# An antibody Fv against a bacteriophage protein

The antibody covered a helix of a bacteriophage protein and the loops beside it. The helix offered aromatic rings among small residues, while the loops carried both basic and acidic side chains.

Target sequence: MRIITRKKPAFMELFQTGVLIRIAAVKTEDGGWRLFGVWRDKDIAVFVEAARGGIREWSGLDYLAGFVASCGISLWEVHNKTERQGPV

Starting Fv: VH: QITLKESGPTLVKPTQTLTLTCTFSGFSFNTGVVIISWIRQPPGKALEWLASIFGGDLKYNNPSLKSRLTVTKDTSKNQVVLTMTNMDPVDTATYYCARLFDDDDEPYGLDVWGQGTLVTVSS VL: DIQMTQSPSSLSTSVGDRVTITCRASQGIRSNLAWYQQKPGKAPKLLIYAASSLPSGVASRFSGSGSGTDFTFTISSLQPEDVATYFCQQNHNPALTFGQGTKLEIK

Predicted structure:
């Protein structure tokens, strides 16, 4: 899957015009979070871009939820990458 | 130029409901990720966070104040309203609204504050 | 709830001296820490964000360092106009919490 980045205005526009079919947060190795959407009918993941370039990260889900709400996104997924989450 | 200003009553009787309005200019909820926070400071004491409201319908209230707090916004008027029920003399404090601005990788902190309004709760 | 413990509670020193104030978080907050200056009757003013970054217009004698749980705020050479109360504050999550403050005075 090809990865591209877009700053908030362009990311919002892709979402609002129905181009992104799935919005999801994924946890990084450092415990931060990244947000992406999947481009309809293309093998492309669109990540939110940081102001300084590169993929934007959030330190926690609370502020990320604020970003998601500000884009008008009401349904999104959270992908926790921890290897073992099942009951012991 | 970015400004915030608190408005509302300066004297409230015990058990009454306090309503404060934060009016801001120079930015909107549609510009980046903007968070408006209410913070109070009893005379000579530490700052206490009360509530925050984001763009969209996301809100956070200080759990130690339980359901006493309601925060709402009117984006067309650039206003945020704090309502605090069942006021008590211990709630006497200066009340601030402030902006937590996030248009980069990390929140910047509360970069712009209103001048504050002293609310006295007494019989 | 993330508790912020600030020390000392007050400090009296001379113009030109180096001032150091510390802040400890009850859990790791990465670099999500800010420092504020508050003069009597005024709203707090942001001096440091992201533990060590200076906003435009803030004097270069102010600095901050640290990450995780232990943070330090420094005034390299105290000026008369720096008499104020200083607060640390975490913004690791939206439930903001503040240190109790350090009152700085000149001898």
């Amino acid at each position: 899957m090809r990865i591209i980045t877009r700053k908030k205005p362009a990311f919002m526009e892709l979402f609002q015009t129905g181009v992104l079919i799935r919005i999801a947060a994924v946890k990084t190795e450092d415990g931060g979070w990244r947000l992406f959407g999947v481009w309809r009918d293309k093998d492309i993941a669109v990540f939110v871009e940081a102001a300084r370039g590169g993929i934007r990260e959030w330190s926690g889900l609370d502020y990320l939820a604020g970003f998601v709400a500000s884009c008008g996104i009401s349904l999104w997924e959270v992908h926790n990458k921890t290897e073992r989450q099942g009951p012991v | 130029q970015i400004t915030l200003k608190e408005s509302g009553p300066t004297l409230v009787k015990p058990t009454q409901t306090l309503t404060l309005t934060c009016t801001f200019s120079g930015f909107s909820f549609n510009t980046g990720v903007v968070i408006i926070s209410w913070i109070r400071q009893p005379p000579g004491k530490a700052l206490e966070w009360l509530a925050s409201i984001f763009g969209g319908d996301l809100k956070y209230n200080n759990p130690s104040l339980k359901s006493r707090l309601t925060v709402t916004k009117d984006t067309s008027k650039n206003q945020v309203v704090l309502t605090m029920t069942n006021m008590d003399p211990v709630d006497t404090a200066t009340y601030y609204c402030a902006r937590l601005f996030d248009d980069d990788d990390e929140p910047y902190g509360l970069d712009v504050w209103g001048q504050g309004t002293l609310v006295t709760v007494s019989s | 709830d993330i508790q912020m413990t600030q020390s000392p509670s007050s400090l009296s020193t001379s113009v030109g001296d180096r001032v150091t104030i510390t802040c400890r978080a009850s859990q790791g907050i990465r670099s999500n820490l800010a420092w504020y200056q508050q003069k009597p009757g005024k709203a707090p003013k942001l001096l440091i964000y992201a533990a060590s970054s200076l906003p435009s217009g803030v004097a270069s004698r102010f600095s901050g360092s640290g990450s995780g749980t232990d943070f330090t705020f420094t005034i390299s050479s105290l000026q008369p106009e720096d008499v104020a109360t200083y607060f640390c504050q975490q913004n690791h999550n939206p439930a903001l919490t503040f240190g109790q403050g350090t009152k700085l005075e000149i001898k």

All structures and binding changes were computed, and none was confirmed by measurement. Numbering is sequential along each chain.

Target Asp62 and Tyr63, on the helix, met CDR-H2 and CDR-L3, while target Arg52 and Arg56 faced the acidic CDR-H3. Each mutant was built on the current lead, initially the starting Fv, and compared with it. Replacements were carried forward only where stated.

## Heavy-chain p.Asp104Glu

Heavy-chain Asp104 touched target Ala51, formed a salt bridge with Arg52 and hydrogen-bonded through its backbone to Arg56. Glutamate was predicted to leave the antibody about as able to bind. Only the backbone bond survived, suggesting that the other contacts contributed little.

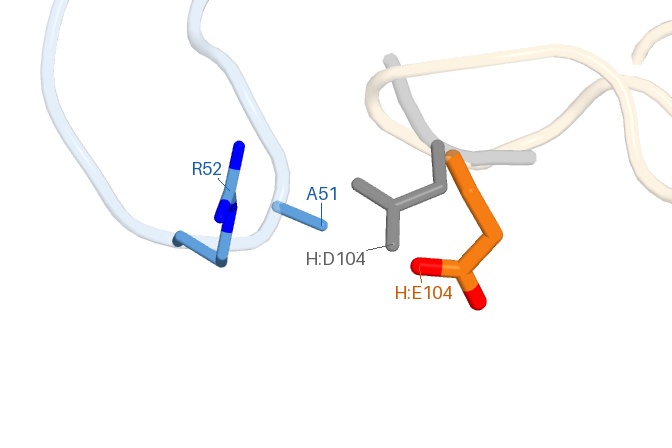
Heavy-chain p.Asp104Glu, old side chain gray and new orange, beside target Ala51 and Arg52 in blue. Dashes in these pictures mark polar contacts in a single prediction; only those that persist from model to model count as bonds in the text.

## Heavy-chain p.Val33Asp and p.Gly56Ser, light-chain p.Pro94Ile

Heavy-chain Val33 rested on target Phe67, heavy-chain Gly56 grazed target Ala69, and light-chain Pro94 lay against target Asp62 and Tyr63. The mutant was likely a better binder and became the current lead. Asp33 made only glancing contacts, Ser56 settled against Ala69, and Ile94 kept proline's packing while adding a backbone hydrogen bond to Asp62. Isoleucine's amide hydrogen, which proline lacks, may have helped, although this mutant isolated no single replacement.

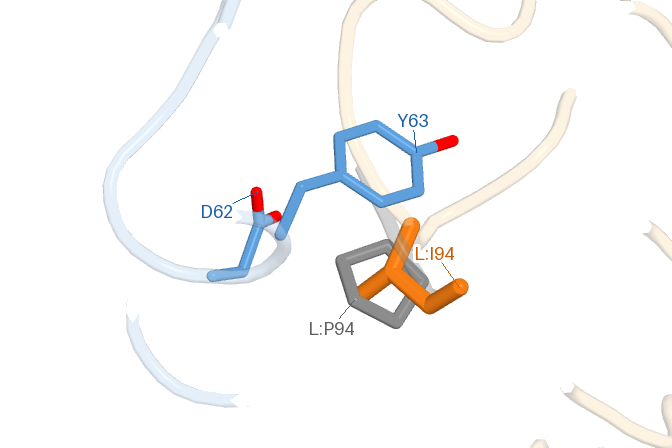
Light-chain p.Pro94Ile with target Asp62 and Tyr63.

## Heavy-chain p.Phe54Pro and p.Asp104Leu, light-chain p.Ile94Leu

Heavy-chain Phe54 covered target Tyr63 and Gly66, heavy-chain Asp104 met target Ala51 and Arg56, and light-chain Ile94 held target Asp62 and Tyr63. The prediction was a large impairment. No reliable binding arrangement emerged, so loss of the aromatic ring was only one possible cause.

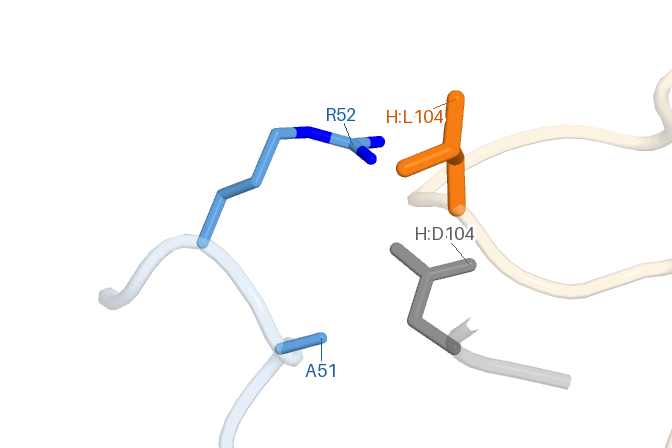
Heavy-chain p.Asp104Leu, overlaid on the earlier design's pose, with target Ala51 and Arg52.

## Light-chain p.Ile94Phe

Here light-chain Ile94, seated against target Asp62 and Tyr63, was replaced alone. The mutant was modelled as a much weaker binder. It could not be placed on the target with confidence, perhaps because the ring was too bulky for the site.

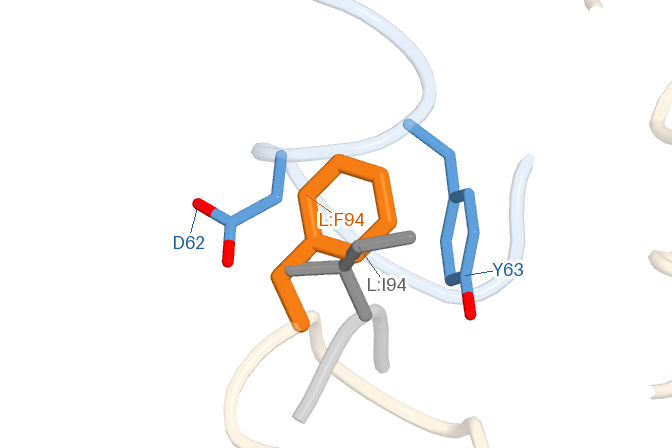
Light-chain p.Ile94Phe with target Asp62 and Tyr63.

## Heavy-chain p.Gly32Tyr and p.Asp104Leu, light-chain p.Asn93Leu

Heavy-chain Gly32 brushed target Ser70, heavy-chain Asp104 contacted target Ala51 and Arg56, and the light-chain Asn93 backbone bonded to target Tyr63. These replacements were expected to leave the antibody less able to bind. Tyr32 found no stable partner, and Leu93 kept the backbone bond. Leu104 lay against target Ala51 and Arg52 without bonding to Arg56, so losing that bond and an acid near the arginines may have contributed.

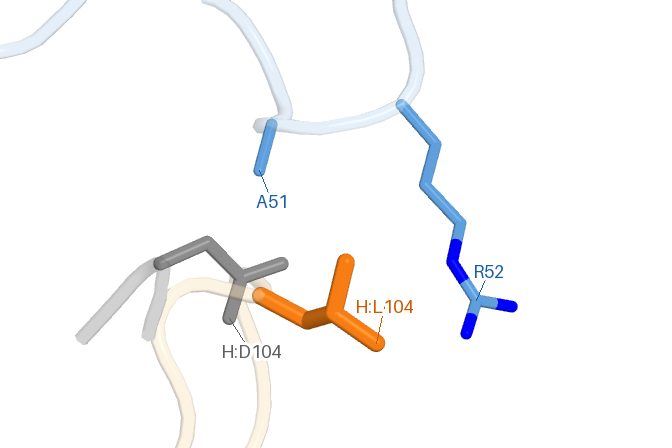
Heavy-chain p.Asp104Leu with target Ala51 and Arg52.

## Heavy-chain p.Tyr60Ile, p.Asp104Glu and p.Tyr108Asn

Heavy-chain Tyr60 leaned on target Asp62 and hydrogen-bonded to its backbone. Asp104 met target Ala51 and Arg56, and Tyr108 skimmed target Arg52. The mutant was likely a poorer binder than the current lead. Ile60 kept the packing but lost the bond, and Asn108 made no lasting contact. These losses apparently outweighed new contacts from heavy-chain Glu104, around target Ala50, Ala51 and Arg56, and from heavy-chain Asp102.

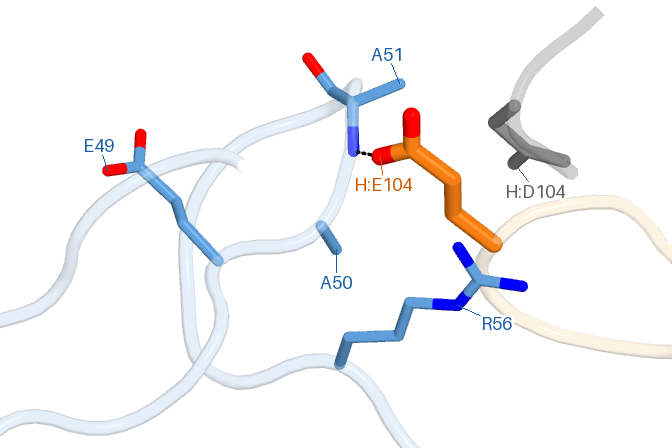
Heavy-chain p.Asp104Glu with target Glu49, Ala50, Ala51 and Arg56, the old binder overlaid on the new pose.

## Light-chain p.His92Val

Light-chain His92 hydrogen-bonded through its backbone to target Ser59. Valine brought a probable improvement and was carried forward. It kept that bond and added one between its backbone and that of target Gly60. The compact, branched side chain may have helped CDR-L3 settle against this loop.

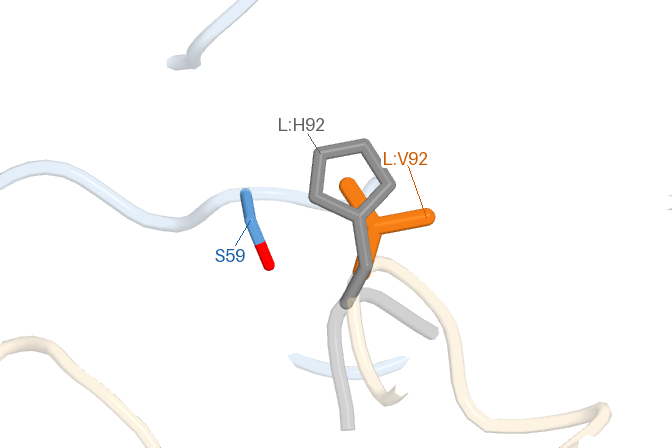
Light-chain p.His92Val with target Ser59.

## Heavy-chain p.Tyr60Asp and p.Asp103Pro, light-chain p.Arg30Tyr

Heavy-chain Tyr60 rested on target Asp62, heavy-chain Asp103 had no regular partner, and light-chain Arg30 formed salt bridges with target Asp30 and Glu57. The mutant was computed to be a far weaker binder, and its placement was uncertain. Charge offered a plausible explanation, since the replacements put an acid near Asp62 and removed the cation serving two other target acids.

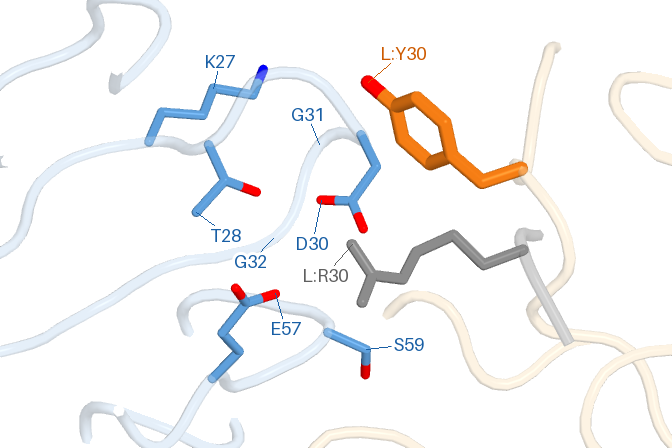
Light-chain p.Arg30Tyr with target residues including Asp30, Glu57 and Ser59.

## Heavy-chain p.Asp33Thr and p.Asp105Pro, light-chain p.Asn93Glu

Heavy-chain Asp33 now paired with target Lys8, heavy-chain Asp105 touched target Arg56, and light-chain Asn93 bonded to target Tyr63. The replacements were predicted to leave the antibody less able to bind. Thr33 lost the salt bridge, Pro105 only grazed the target, and Glu93 kept its backbone bond but approached the like-charged target Asp62. The bond to target Gly60 also disappeared. Poorer charge matching was a likely contributor.

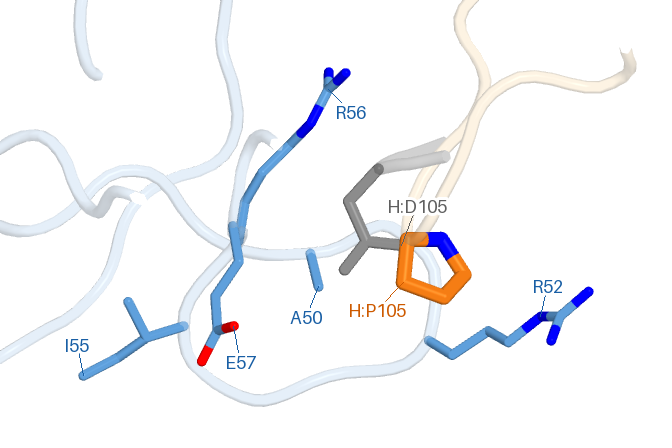
Heavy-chain p.Asp105Pro with target Ala50, Arg52, Ile55, Arg56 and Glu57.

## Heavy-chain p.Asp103Glu

Heavy-chain Asp103 made no persistent contact with the target. The mutant was likely on par with the current lead. Glutamate made none either, consistent with a tolerated exchange of acids outside the contact surface.

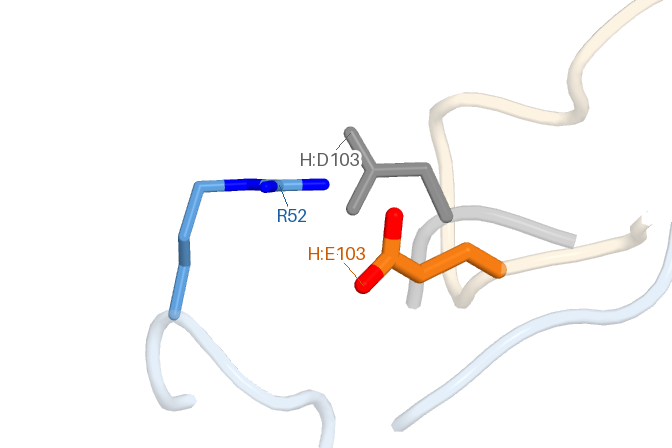
Heavy-chain p.Asp103Glu with target Arg52.

## Heavy-chain p.Leu58Val and p.Phe101Asp, light-chain p.Pro55Ala

Heavy-chain Leu58 lay against target Ala65, whereas heavy-chain Phe101 and light-chain Pro55 lacked stable target contacts. The combination gave a probable improvement and became the current lead. Val58 shifted onto target Gly66, and the other two remained unengaged. Elsewhere, heavy-chain Asp33 packed against target Lys8, and heavy-chain Ser56 and Asp102 gained hydrogen bonds to target Gly66 and Arg56, respectively. Heavy-chain Leu100 loosened from target Tyr63, and the bond to target Gly60 was lost. The loops may have resettled, but no single replacement could be credited.

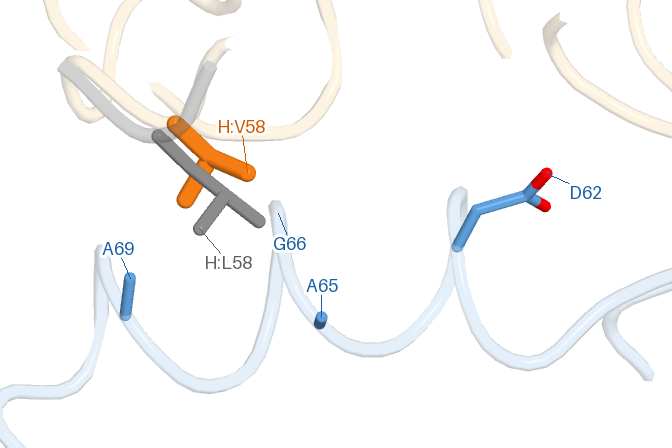
Heavy-chain p.Leu58Val with target Asp62, Ala65, Gly66 and Ala69.

## Heavy-chain p.Phe54Trp and p.Asp102Ser, light-chain p.Arg30Lys

Heavy-chain Phe54 covered target Tyr63 and Gly66, and heavy-chain Asp102 paired with target Arg56 and touched Tyr63. Light-chain Arg30 bridged target Asp30 and Glu57. The mutant was modelled as a much weaker binder. Ser102 retained only a backbone bond, and Lys30 lost the Glu57 bridge. Trp54 also reached target Asp62, while heavy-chain Ser56 lost contacts with target Gly66 and Ser70. Lost ion pairs and crowding by tryptophan may have outweighed the gains, which included a bridge from heavy-chain Asp33 to target Arg56.

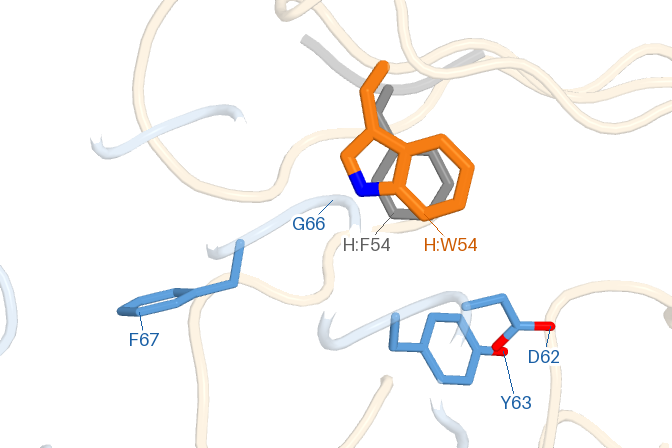
Heavy-chain p.Phe54Trp with target Asp62, Tyr63, Gly66 and Phe67.

## Light-chain p.Ile94Asn

Light-chain Ile94 packed against target Asp62 and Tyr63 and bonded through its backbone to Asp62. Asparagine was expected to leave the antibody far less able to bind. No dependable complex emerged. Since asparagine retains the backbone amide, the position probably needed nonpolar packing too.

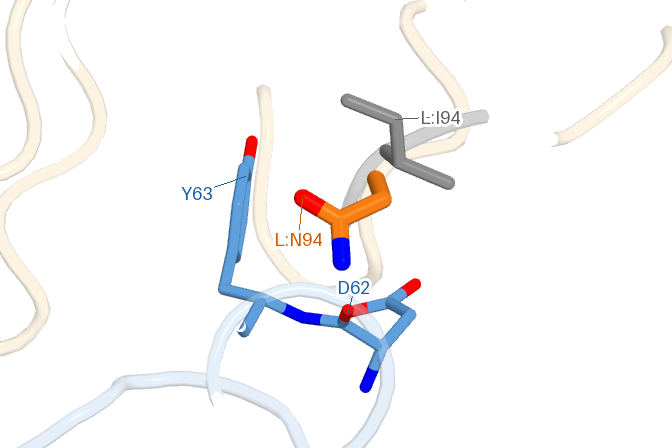
Light-chain p.Ile94Asn, overlaid on the earlier design's pose, with target Asp62 and Tyr63.

## Heavy-chain p.Leu100Met, p.Asp102Ile and p.Asp103Glu

Heavy-chain Leu100 grazed target Tyr63, Asp102 engaged target Arg56 and Tyr63, and Asp103 remained unpartnered. The mutant likely bound about as well as the current lead. Met100 packed against Tyr63, Ile102 kept the backbone bond and packing without the salt bridge, and Glu103 merely brushed the target. Heavy-chain Asp33 took up a bridge to Arg56, perhaps compensating.

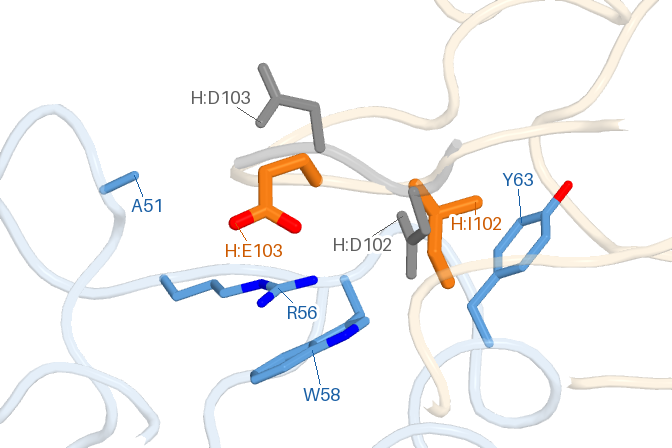
Heavy-chain p.Asp102Ile and p.Asp103Glu with target Ala51, Arg56, Trp58 and Tyr63.

## Light-chain p.Ile94Pro

This replacement restored the starting residue where light-chain Ile94 met target Asp62 and Tyr63. A large impairment was predicted. Proline touched both residues but could not donate the backbone hydrogen bond to Asp62, supporting the inference that this bond mattered.

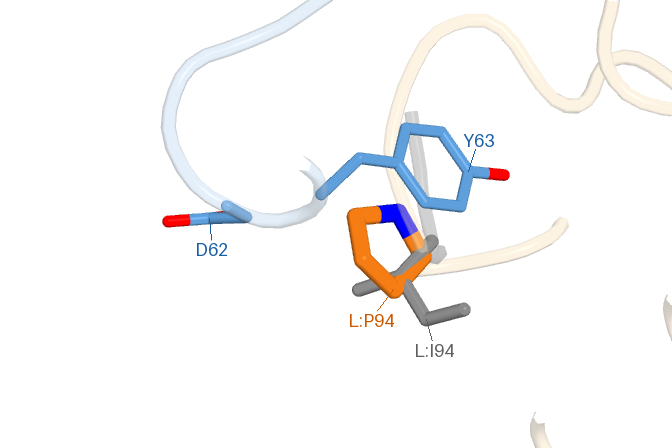
Light-chain p.Ile94Pro with target Asp62 and Tyr63.

## The resulting antibody

The best design carried heavy-chain p.Val33Asp, p.Gly56Ser, p.Leu58Val and p.Phe101Asp, with light-chain p.Pro55Ala, p.His92Val and p.Pro94Ile. It was predicted to bind far better than the starting Fv, with moderate confidence in the modelled interface.

Final Fv: VH: QITLKESGPTLVKPTQTLTLTCTFSGFSFNTGDVIISWIRQPPGKALEWLASIFGSDVKYNNPSLKSRLTVTKDTSKNQVVLTMTNMDPVDTATYYCARLDDDDDEPYGLDVWGQGTLVTVSS VL: DIQMTQSPSSLSTSVGDRVTITCRASQGIRSNLAWYQQKPGKAPKLLIYAASSLASGVASRFSGSGSGTDFTFTISSLQPEDVATYFCQQNVNIALTFGQGTKLEIK

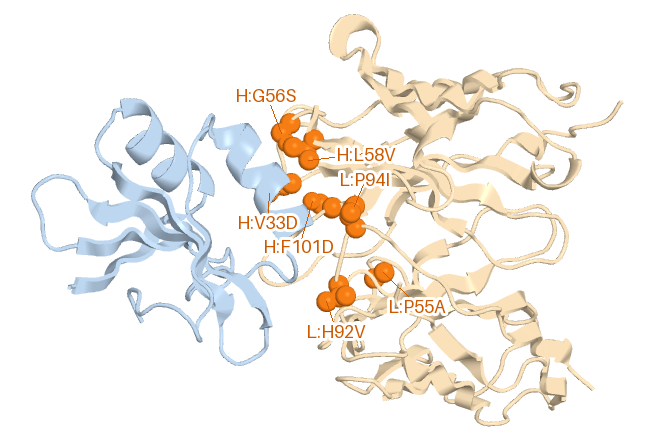
The final complex, target pale blue and antibody pale orange, with side chains differing from the start as orange spheres.

## What the target wanted

The predictions favored enclosing target Asp62 and Tyr63 with heavy-chain Phe54, Tyr60 and Pro107 and the CDR-L3 backbone. The clearest preference was for isoleucine at light-chain 94, combining a free backbone amide with moderate nonpolar bulk. Phenylalanine, asparagine and proline were each strongly disfavored there. Valine was preferred to histidine at light-chain 92.

Around this center, the predictions favored complementary charges: light-chain Arg30 for target Asp30 and Glu57, and heavy-chain Asp33, Asp102 and Asp105 for target Lys8, Arg56 and Arg52, respectively. Small heavy-chain residues, Ser56 and Val58, suited the helix near target Gly66. These preferences came from combined replacements and were less certain, and Asp102 was dispensable in one combination. Heavy-chain 103 and 104 accepted either acid. The combinations to avoid altered the CDR-H2 aromatics, left target charges unpaired or placed an acid beside target Asp62.